# Designing a minibinder against a DUF6471 domain-containing protein

How do you grip a surface where lysines and arginines lie among nonpolar side chains? Their charged tips need water or polar partners, while their hydrocarbon stems and oily neighbours can be covered. This site on a DUF6471 domain-containing protein from the Bacteroidota/Chlorobiota group poses that problem for an 82-residue helical minibinder. All structures and binding changes here are computed predictions, not laboratory observations.

Target sequence: MENWNNKAKRLLKSELIKRGITNSDLALLLNRKGIEETKASIDSKISRGSFSASFFLQCLSVIGCNKITIEDYQTNYLLVAEPETIYEKTTNEK

Starting binder: GKITSKEWFYLVMRVASERLAEILASGEPYSDEEILEELRSAARNSPEIKEAASPRQAERYDDVVDILHEDYLDEKAERAAQ

Predicted structure:
Amino acid sequence: MENWNNKAKRLLKSELIKRGITNSDLALLLNRKGIEETKASIDSKISRGSFSASFFLQCLSVIGCNKITIEDYQTNYLLVAEPETIYEKTTNEK
Amino acid sequence: GKITSKEWFYLVMRVASERLAEILASGEPYSDEEILEELRSAARNSPEIKEAASPRQAERYDDVVDILHEDYLDEKAERAAQ
């Protein structure tokens, strides 16, 4: 239970960071869609990782996230980096 | 060159992950706190990250490092339970 809360927390945080979206930005985006949230409430929900599936989906929707990968960070950090992201998309490598 | 927030995220993760791998491979006795400090230092002092990151991105490097470190702590605890 607690381990899965941590995984959910890190998954949502990573998608926000990848898009340059702060929790304050997220609150604004949610409110624009009629979903009442404050930065303080978002901070608490994300920090605990026990947010509802519907809240998670609302967040993904408003930040434009169309798909996610449920990552086992245990495996991912042992791989160091995703190959397509680092060497194919950010450099002039063939 | 300037990079996107997604590219920056994976760059920071890669730099911190490489430092973590070095520490683990060294066999030297690092405490969990010392590891976190090493990962943060690696990210803060990386010329590659400094050259690529905007000021806004630089304000958030700890957020990325903390994701990796928390994952490491969970993994370590999971292994100890096996």
């Amino acid at each position: 239970m607690e381990n899965w809360n941590n995984k959910a927390k890190r998954l949502l945080k990573s998608e926000l960071i990848k898009r340059g979206i702060t929790n304050s930005d997220l609150a604004l985006l949610l409110n624009r869609k009629g979903i009442e949230e404050t930065k303080a409430s978002i901070d608490s929900k994300i920090s605990r990782g026990s947010f509802s599936a519907s809240f998670f989906l609302q967040c993904l929707s408003v930040i434009g996230c169309n798909k996610i990968t449920i990552e086992d960070y245990q495996t991912n950090y042992l791989l160091v980096a995703e190959p397509e992201t680092i060497y194919e998309k950010t450099t002039n490598e063939k | 060159g300037k990079i996107t927030s997604k590219e920056w995220f994976y760059l920071v993760m890669r730099v911190a992950s490489e430092r973590l791998a070095e520490i683990l491979a060294s066999g030297e006795p690092y405490s969990d706190e010392e590891i976190l400090e090493e990962l943060r230092s690696a990210a803060r002092n990386s010329p590659e990250i400094k050259e690529a990151a905007s000021p806004r991105q630089a304000e958030r490097y700890d957020d990325v490092v903390d994701i990796l470190h928390e994952d490491y702590l969970d993994e370590k605890a999971e292994r100890a339970a096996q």

Each candidate adds mutations to the incumbent, the best design so far, and is compared with it. Target residues are always identified as such; all others belong to the binder.

1. How does F9→E with E70→D look for binding? Very poor: predicted binding deteriorates sharply. In the incumbent, F9 on helix 1 rests against target S14, I17 and K18, while E70 on helix 4 forms a salt bridge with target K9. The candidate has no reliable bound position. Replacing a packed ring with a charge may be costly, though the shorter acid could contribute too.

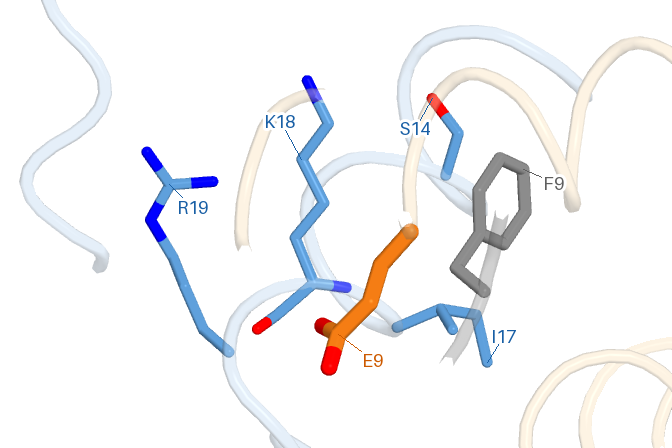
F9→E beside target S14, I17, K18 and R19, with the old side chain gray, the new one orange and target residues blue. These views use one predicted model apiece and draw its polar contacts as dashes; the text goes by what most predictions agree on, which may be fewer bonds.

2. Does E7→H with R56→N reduce the binder's hold on the target? Yes, the predicted hold is reduced. Position 7 makes no lasting contact before or after. R56, on helix 4, hydrogen-bonds to the backbone of target G20 and pairs with target D25; the shorter, neutral asparagine does neither, and the binder shifts. That suggests arginine is the greater loss, although neither mutation is tested alone.

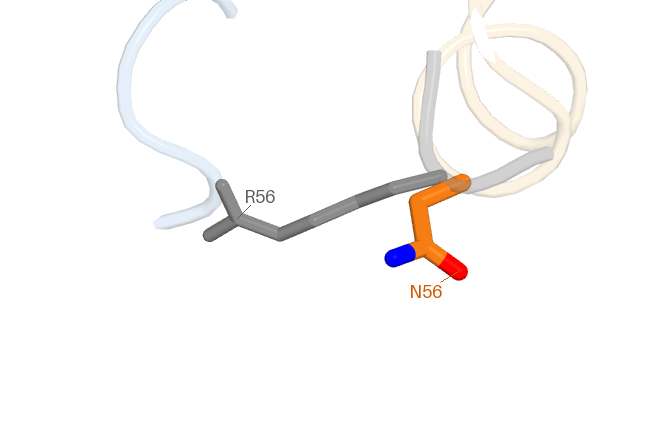
R56→N, with the old binder overlaid on the new pose and no target residue near enough to draw.

3. Does K6→R make the binder less effective? No, it is predicted to be about equally effective, and the incumbent stays. Either residue on helix 1 leans on target K18 and shares a backbone hydrogen bond with it, a bond that needs no particular side chain. Arginine sits near the like charges of target K18 and R19, and R56 loses its polar links as the binder moves, apparently at little net cost.

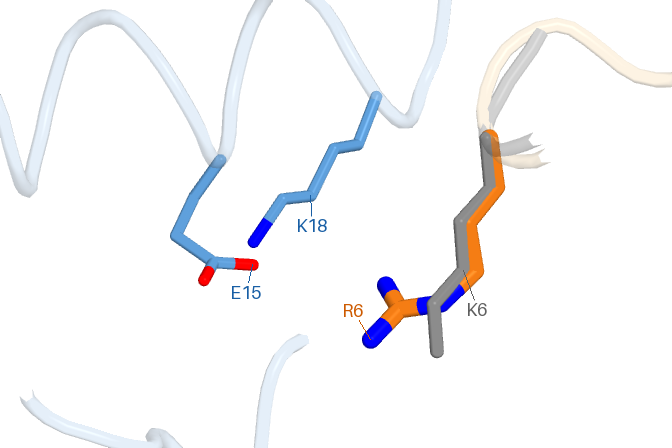
K6→R near target E15 and K18, with the old binder overlaid on the new pose.

4. Is the F9→L version a better binder than the incumbent? No, it is predicted to be far poorer. The ring that covers target S14, I17 and K18 is gone, and no dependable docking emerges. Leucine is also nonpolar, so oiliness alone seems insufficient: this patch probably needs a broad, flat face.

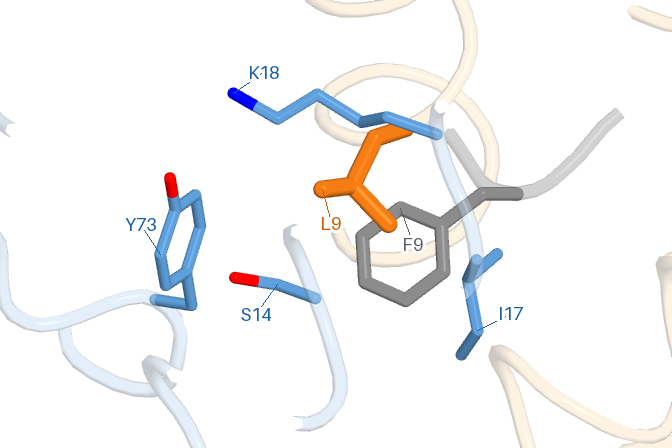
F9→L with target S14, I17, K18 and Y73.

5. Does F9→W with I67→H bring about stronger binding? No, modelled binding weakens. Tryptophan keeps the partners of F9. On helix 4, I67 lies against target R10, K13, S14 and Y73; histidine hydrogen-bonds to the backbone of target R10 and reaches target I17, but leaves target S14 and Y73. The binder shifts, and K6 and Y10 lose their hydrogen bonds to target K18. Either mutation could be responsible.

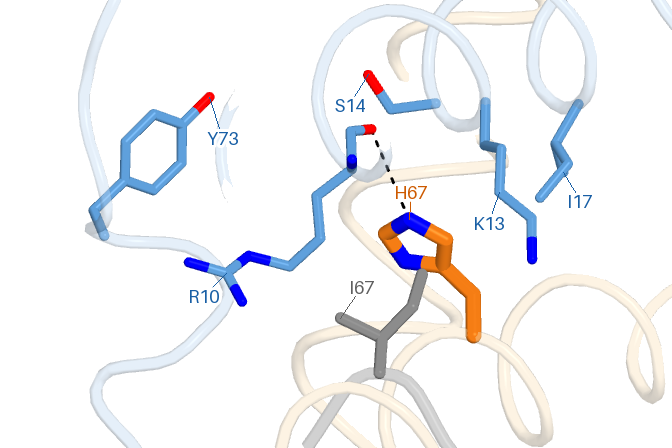
I67→H among target R10, K13, S14, I17 and Y73.

6. True or false: with E18→L and Y72→F, the candidate no longer binds as well as the incumbent? False; it is predicted to bind about as well, and neither mutation is kept. On helix 1, leucine touches target V80 just as glutamate does. On helix 4, phenylalanine settles against target Y77, which the tyrosine only grazes. The closer fit brings no evident benefit.

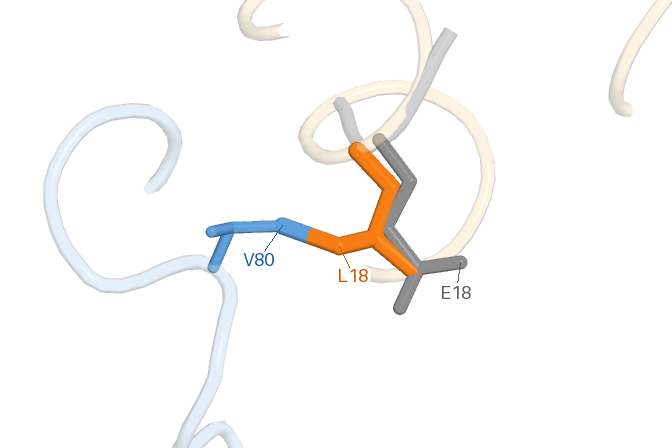
E18→L beside target V80.

7. How do K6→W and F9→H look for binding? Very poor, with a steep predicted decline. Both original residues contact target K18, and the candidate cannot be placed with any certainty. Histidine is smaller and more polar than phenylalanine, which fits a need for a large nonpolar ring at position 9, but the bulky tryptophan may also interfere.

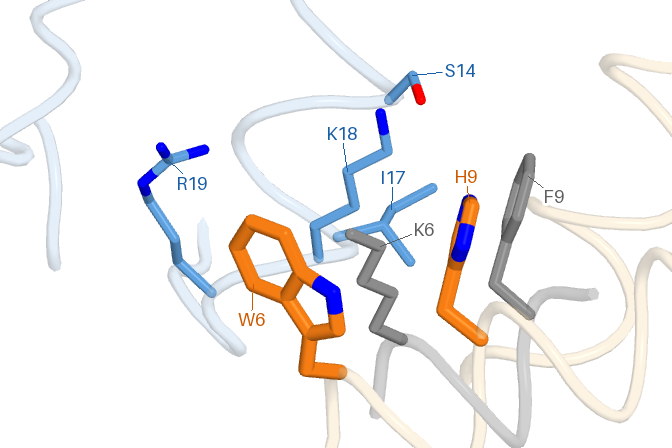
F9→H and K6→W with target S14, I17, K18 and R19.

8. Do E7→F and L20→P loosen the binder's hold? Yes, the computed hold is greatly reduced. E7 has no stable partner, whereas L20 rests on target Y77. No trustworthy complex shows what their replacements do. Proline lacks the backbone hydrogen that helical bonding uses, so distortion of helix 1 is a plausible cause.

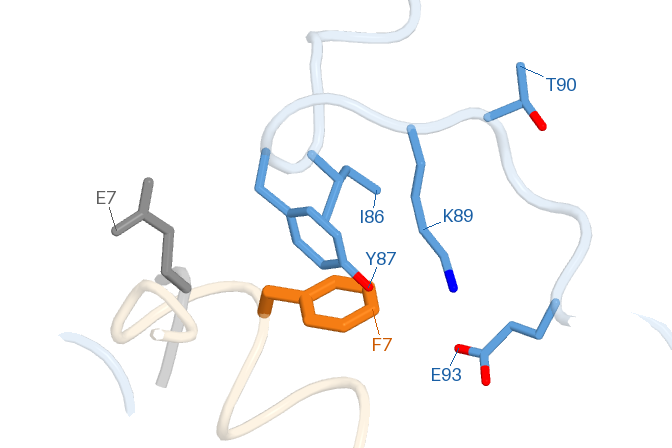
E7→F with target I86, Y87, K89, T90 and E93.

9. Do S5→N and S17→I render the binder less effective? No, it is predicted to be more effective, and this candidate becomes the incumbent. Both positions are on helix 1. S5 only brushes the target, while asparagine lies against target K18 and R19. Position 17 trades target V80 for target N76 and Y77. The larger side chains may fill space better, offsetting a lost salt bridge between R56 and target D25, but the credit cannot be divided between them.

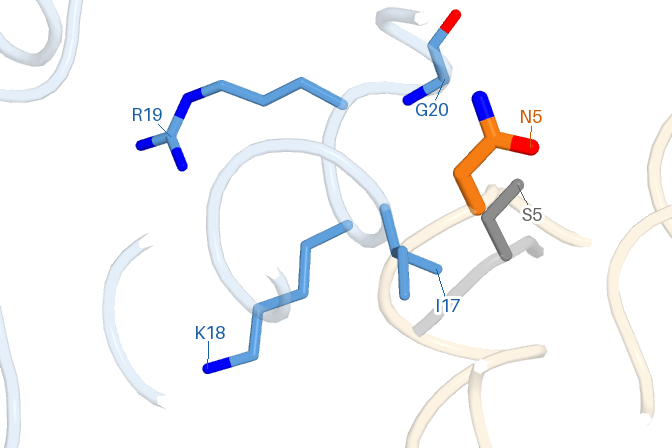
S5→N beside target I17, K18, R19 and G20.

10. Is the version with L20→P and E78→D the better binder? No, it is expected to be much poorer. Proline scarcely reaches target Y77, and L24 loses that partner too. On helix 4, E78 sits near the like charge of target E2, whereas aspartate hydrogen-bonds to target N3. That exchange looks harmless, so suspicion again falls on proline in helix 1, though it is not tested alone.

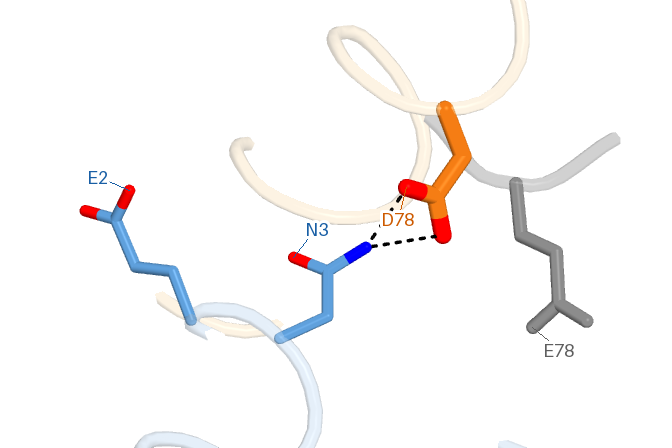
E78→D with target E2 and N3.

11. Does F9→L strengthen binding now that N5 and I17 are in place? No, predicted binding weakens drastically. F9 still covers target S14, I17 and K18 in the incumbent, and leucine again leaves the binder without a convincing placement. The gains elsewhere on helix 1 apparently cannot replace the ring.

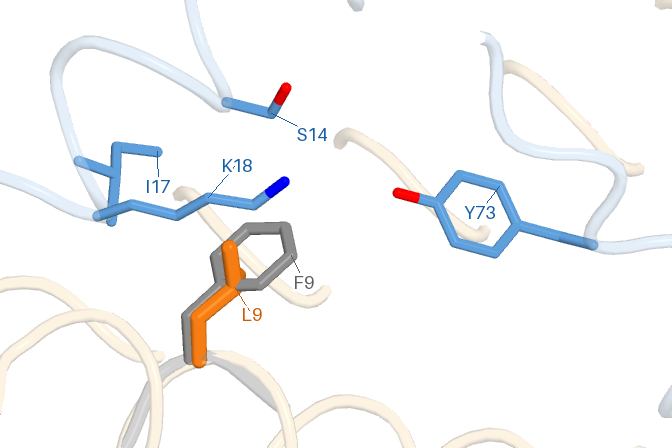
F9→L with target S14, I17, K18 and Y73, the candidate overlaid on the earlier design's pose.

12. True or false: with A21→E and I67→F, binding falls short of the incumbent's? True, and by a wide predicted margin. A21 on helix 1 nestles against target V80 and A81, while glutamate makes only glancing contact. Phenylalanine at 67, like histidine earlier, gives up target S14 and Y73, and the displaced binder again loses the grip of K6 on target K18. A ring may fit badly here, although putting a charge at a nonpolar contact could also hurt.

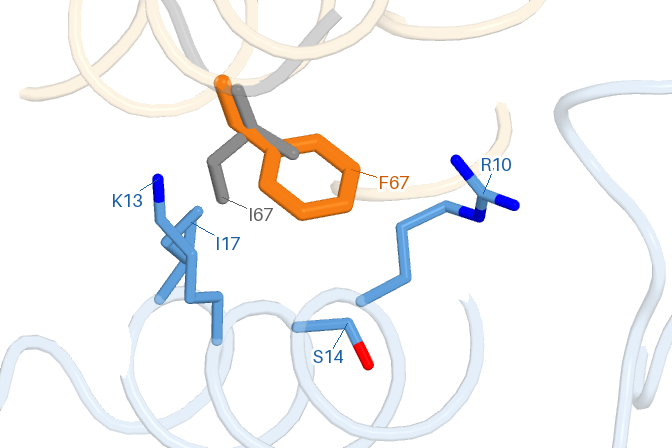
I67→F among target R10, K13, S14 and I17, with the old binder overlaid on the new pose.

13. How does D74→Y look for binding? Very poor; modelled binding deteriorates greatly. D74 on helix 4 hydrogen-bonds to target N6 and forms a salt bridge with target R10. Tyrosine merely rests against target N3 and N6. This single mutation suggests that surface contact cannot substitute for the acid's polar partnerships.

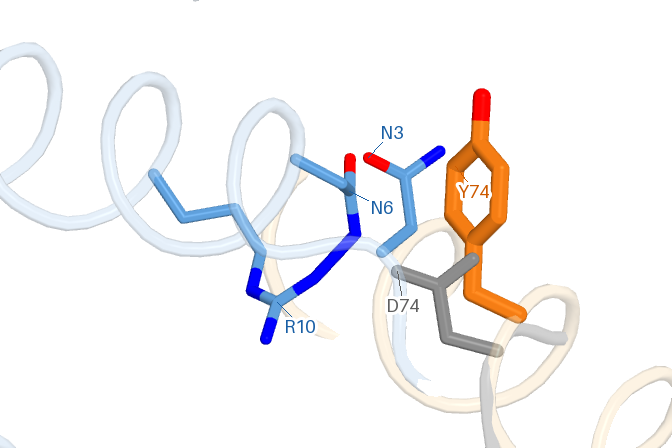
D74→Y with target N3, N6 and R10.

14. Does D71→Q reduce the hold on the target? No, the predicted hold becomes firmer, and the mutation joins the incumbent. On helix 4, glutamine gives up aspartate's salt bridge with target R10 but stays against that residue, touches target D72 and hydrogen-bonds to the backbone of target Y73. As the binder resettles, E70 pairs with target R10 and F9 reaches target Y73, while I17 and L20 leave target Y77. Losing the charge may be affordable because a neighbour takes over its role.

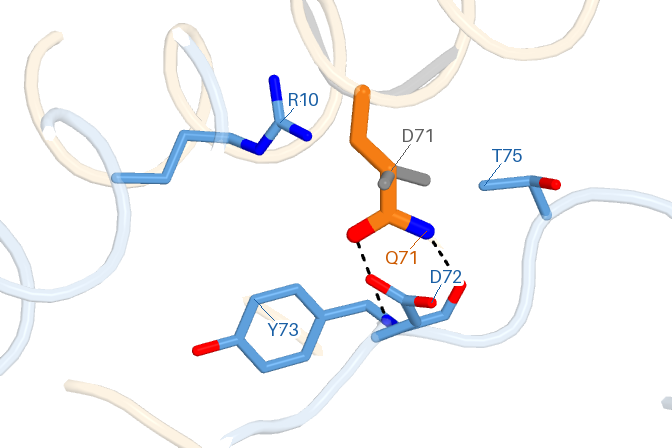
D71→Q with target R10, D72, Y73 and T75, the old binder overlaid on the new pose.

15. Do L68→H and E70→R make the binder less effective? Yes, far less effective in the prediction, with no credible bound arrangement. In the incumbent's helix 4, L68 touches target T75, and E70 pairs with target K9 and R10. Arginine probably turns that attraction into repulsion, and the more polar histidine may add a cost of its own.

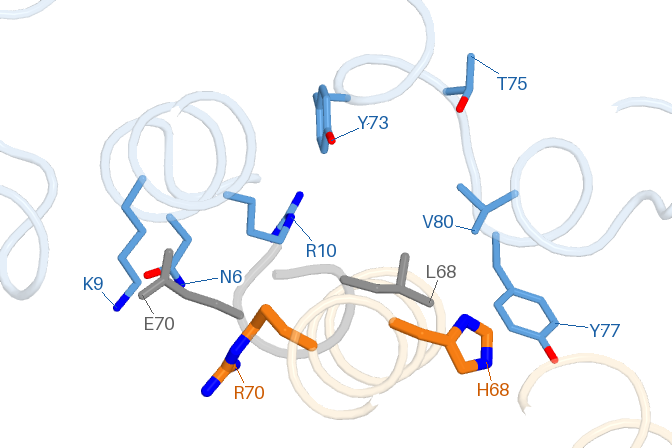
E70→R and L68→H with target N6, K9, R10, Y73, T75, Y77 and V80.

16. Does D74→E bring about stronger binding than the incumbent's? No, computed binding weakens. Glutamate preserves both the hydrogen bond to target N6 and the salt bridge with target R10, though E70 loses its contact with target N6. The contacts do not clearly explain the decline; the longer side chain may simply fit less comfortably.

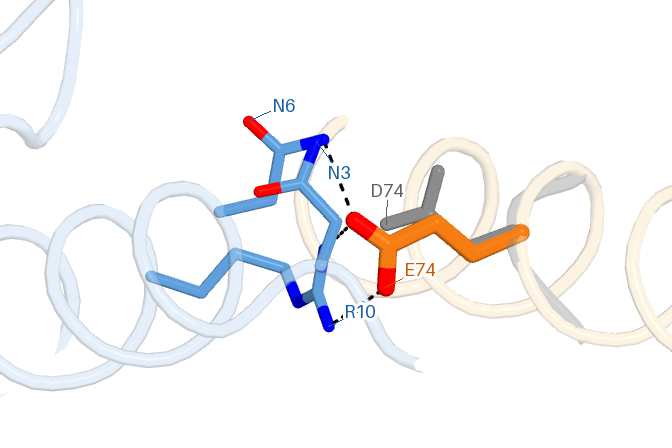
D74→E with target N3, N6 and R10, the old binder overlaid on the new pose.

The best design overall is candidate 14, which carries S5→N, S17→I and D71→Q. It is predicted to bind far better than the starting binder, and its interface is modelled with confidence.

Final binder: GKITNKEWFYLVMRVAIERLAEILASGEPYSDEEILEELRSAARNSPEIKEAASPRQAERYDDVVDILHEQYLDEKAERAAQ

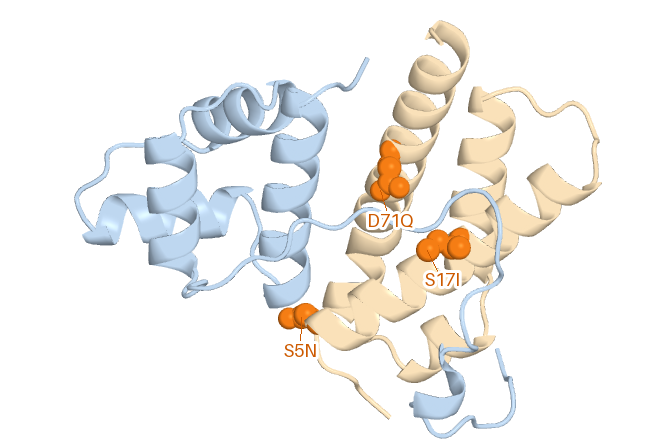
The final complex, with the target pale blue, the binder pale orange and the side chains that differ from the start as orange spheres.

What does this target want from a binder? On helix 1, the predictions favor phenylalanine at 9, covering target S14, I17, K18 and Y73, with K6 and Y10 hydrogen-bonding to target K18. They favor N5 and I17 as a pair, although binder I17 has no steady contact in the final complex.

On helix 4, they favor branched, nonpolar isoleucine at 67, an acid at 70 facing target K9 and R10, neutral glutamine at 71 reaching the target backbone, and short aspartate at 74 for target N6 and R10. Earlier in that helix, R56 pairs with target D25, while R60 and V64 cover target I17.

The clearest predicted things to avoid are leucine at 9 and tyrosine or even glutamate at 74. Paired mutations also caution against polar residues at 9, proline at 20, rings at 67 and a positive charge at 70.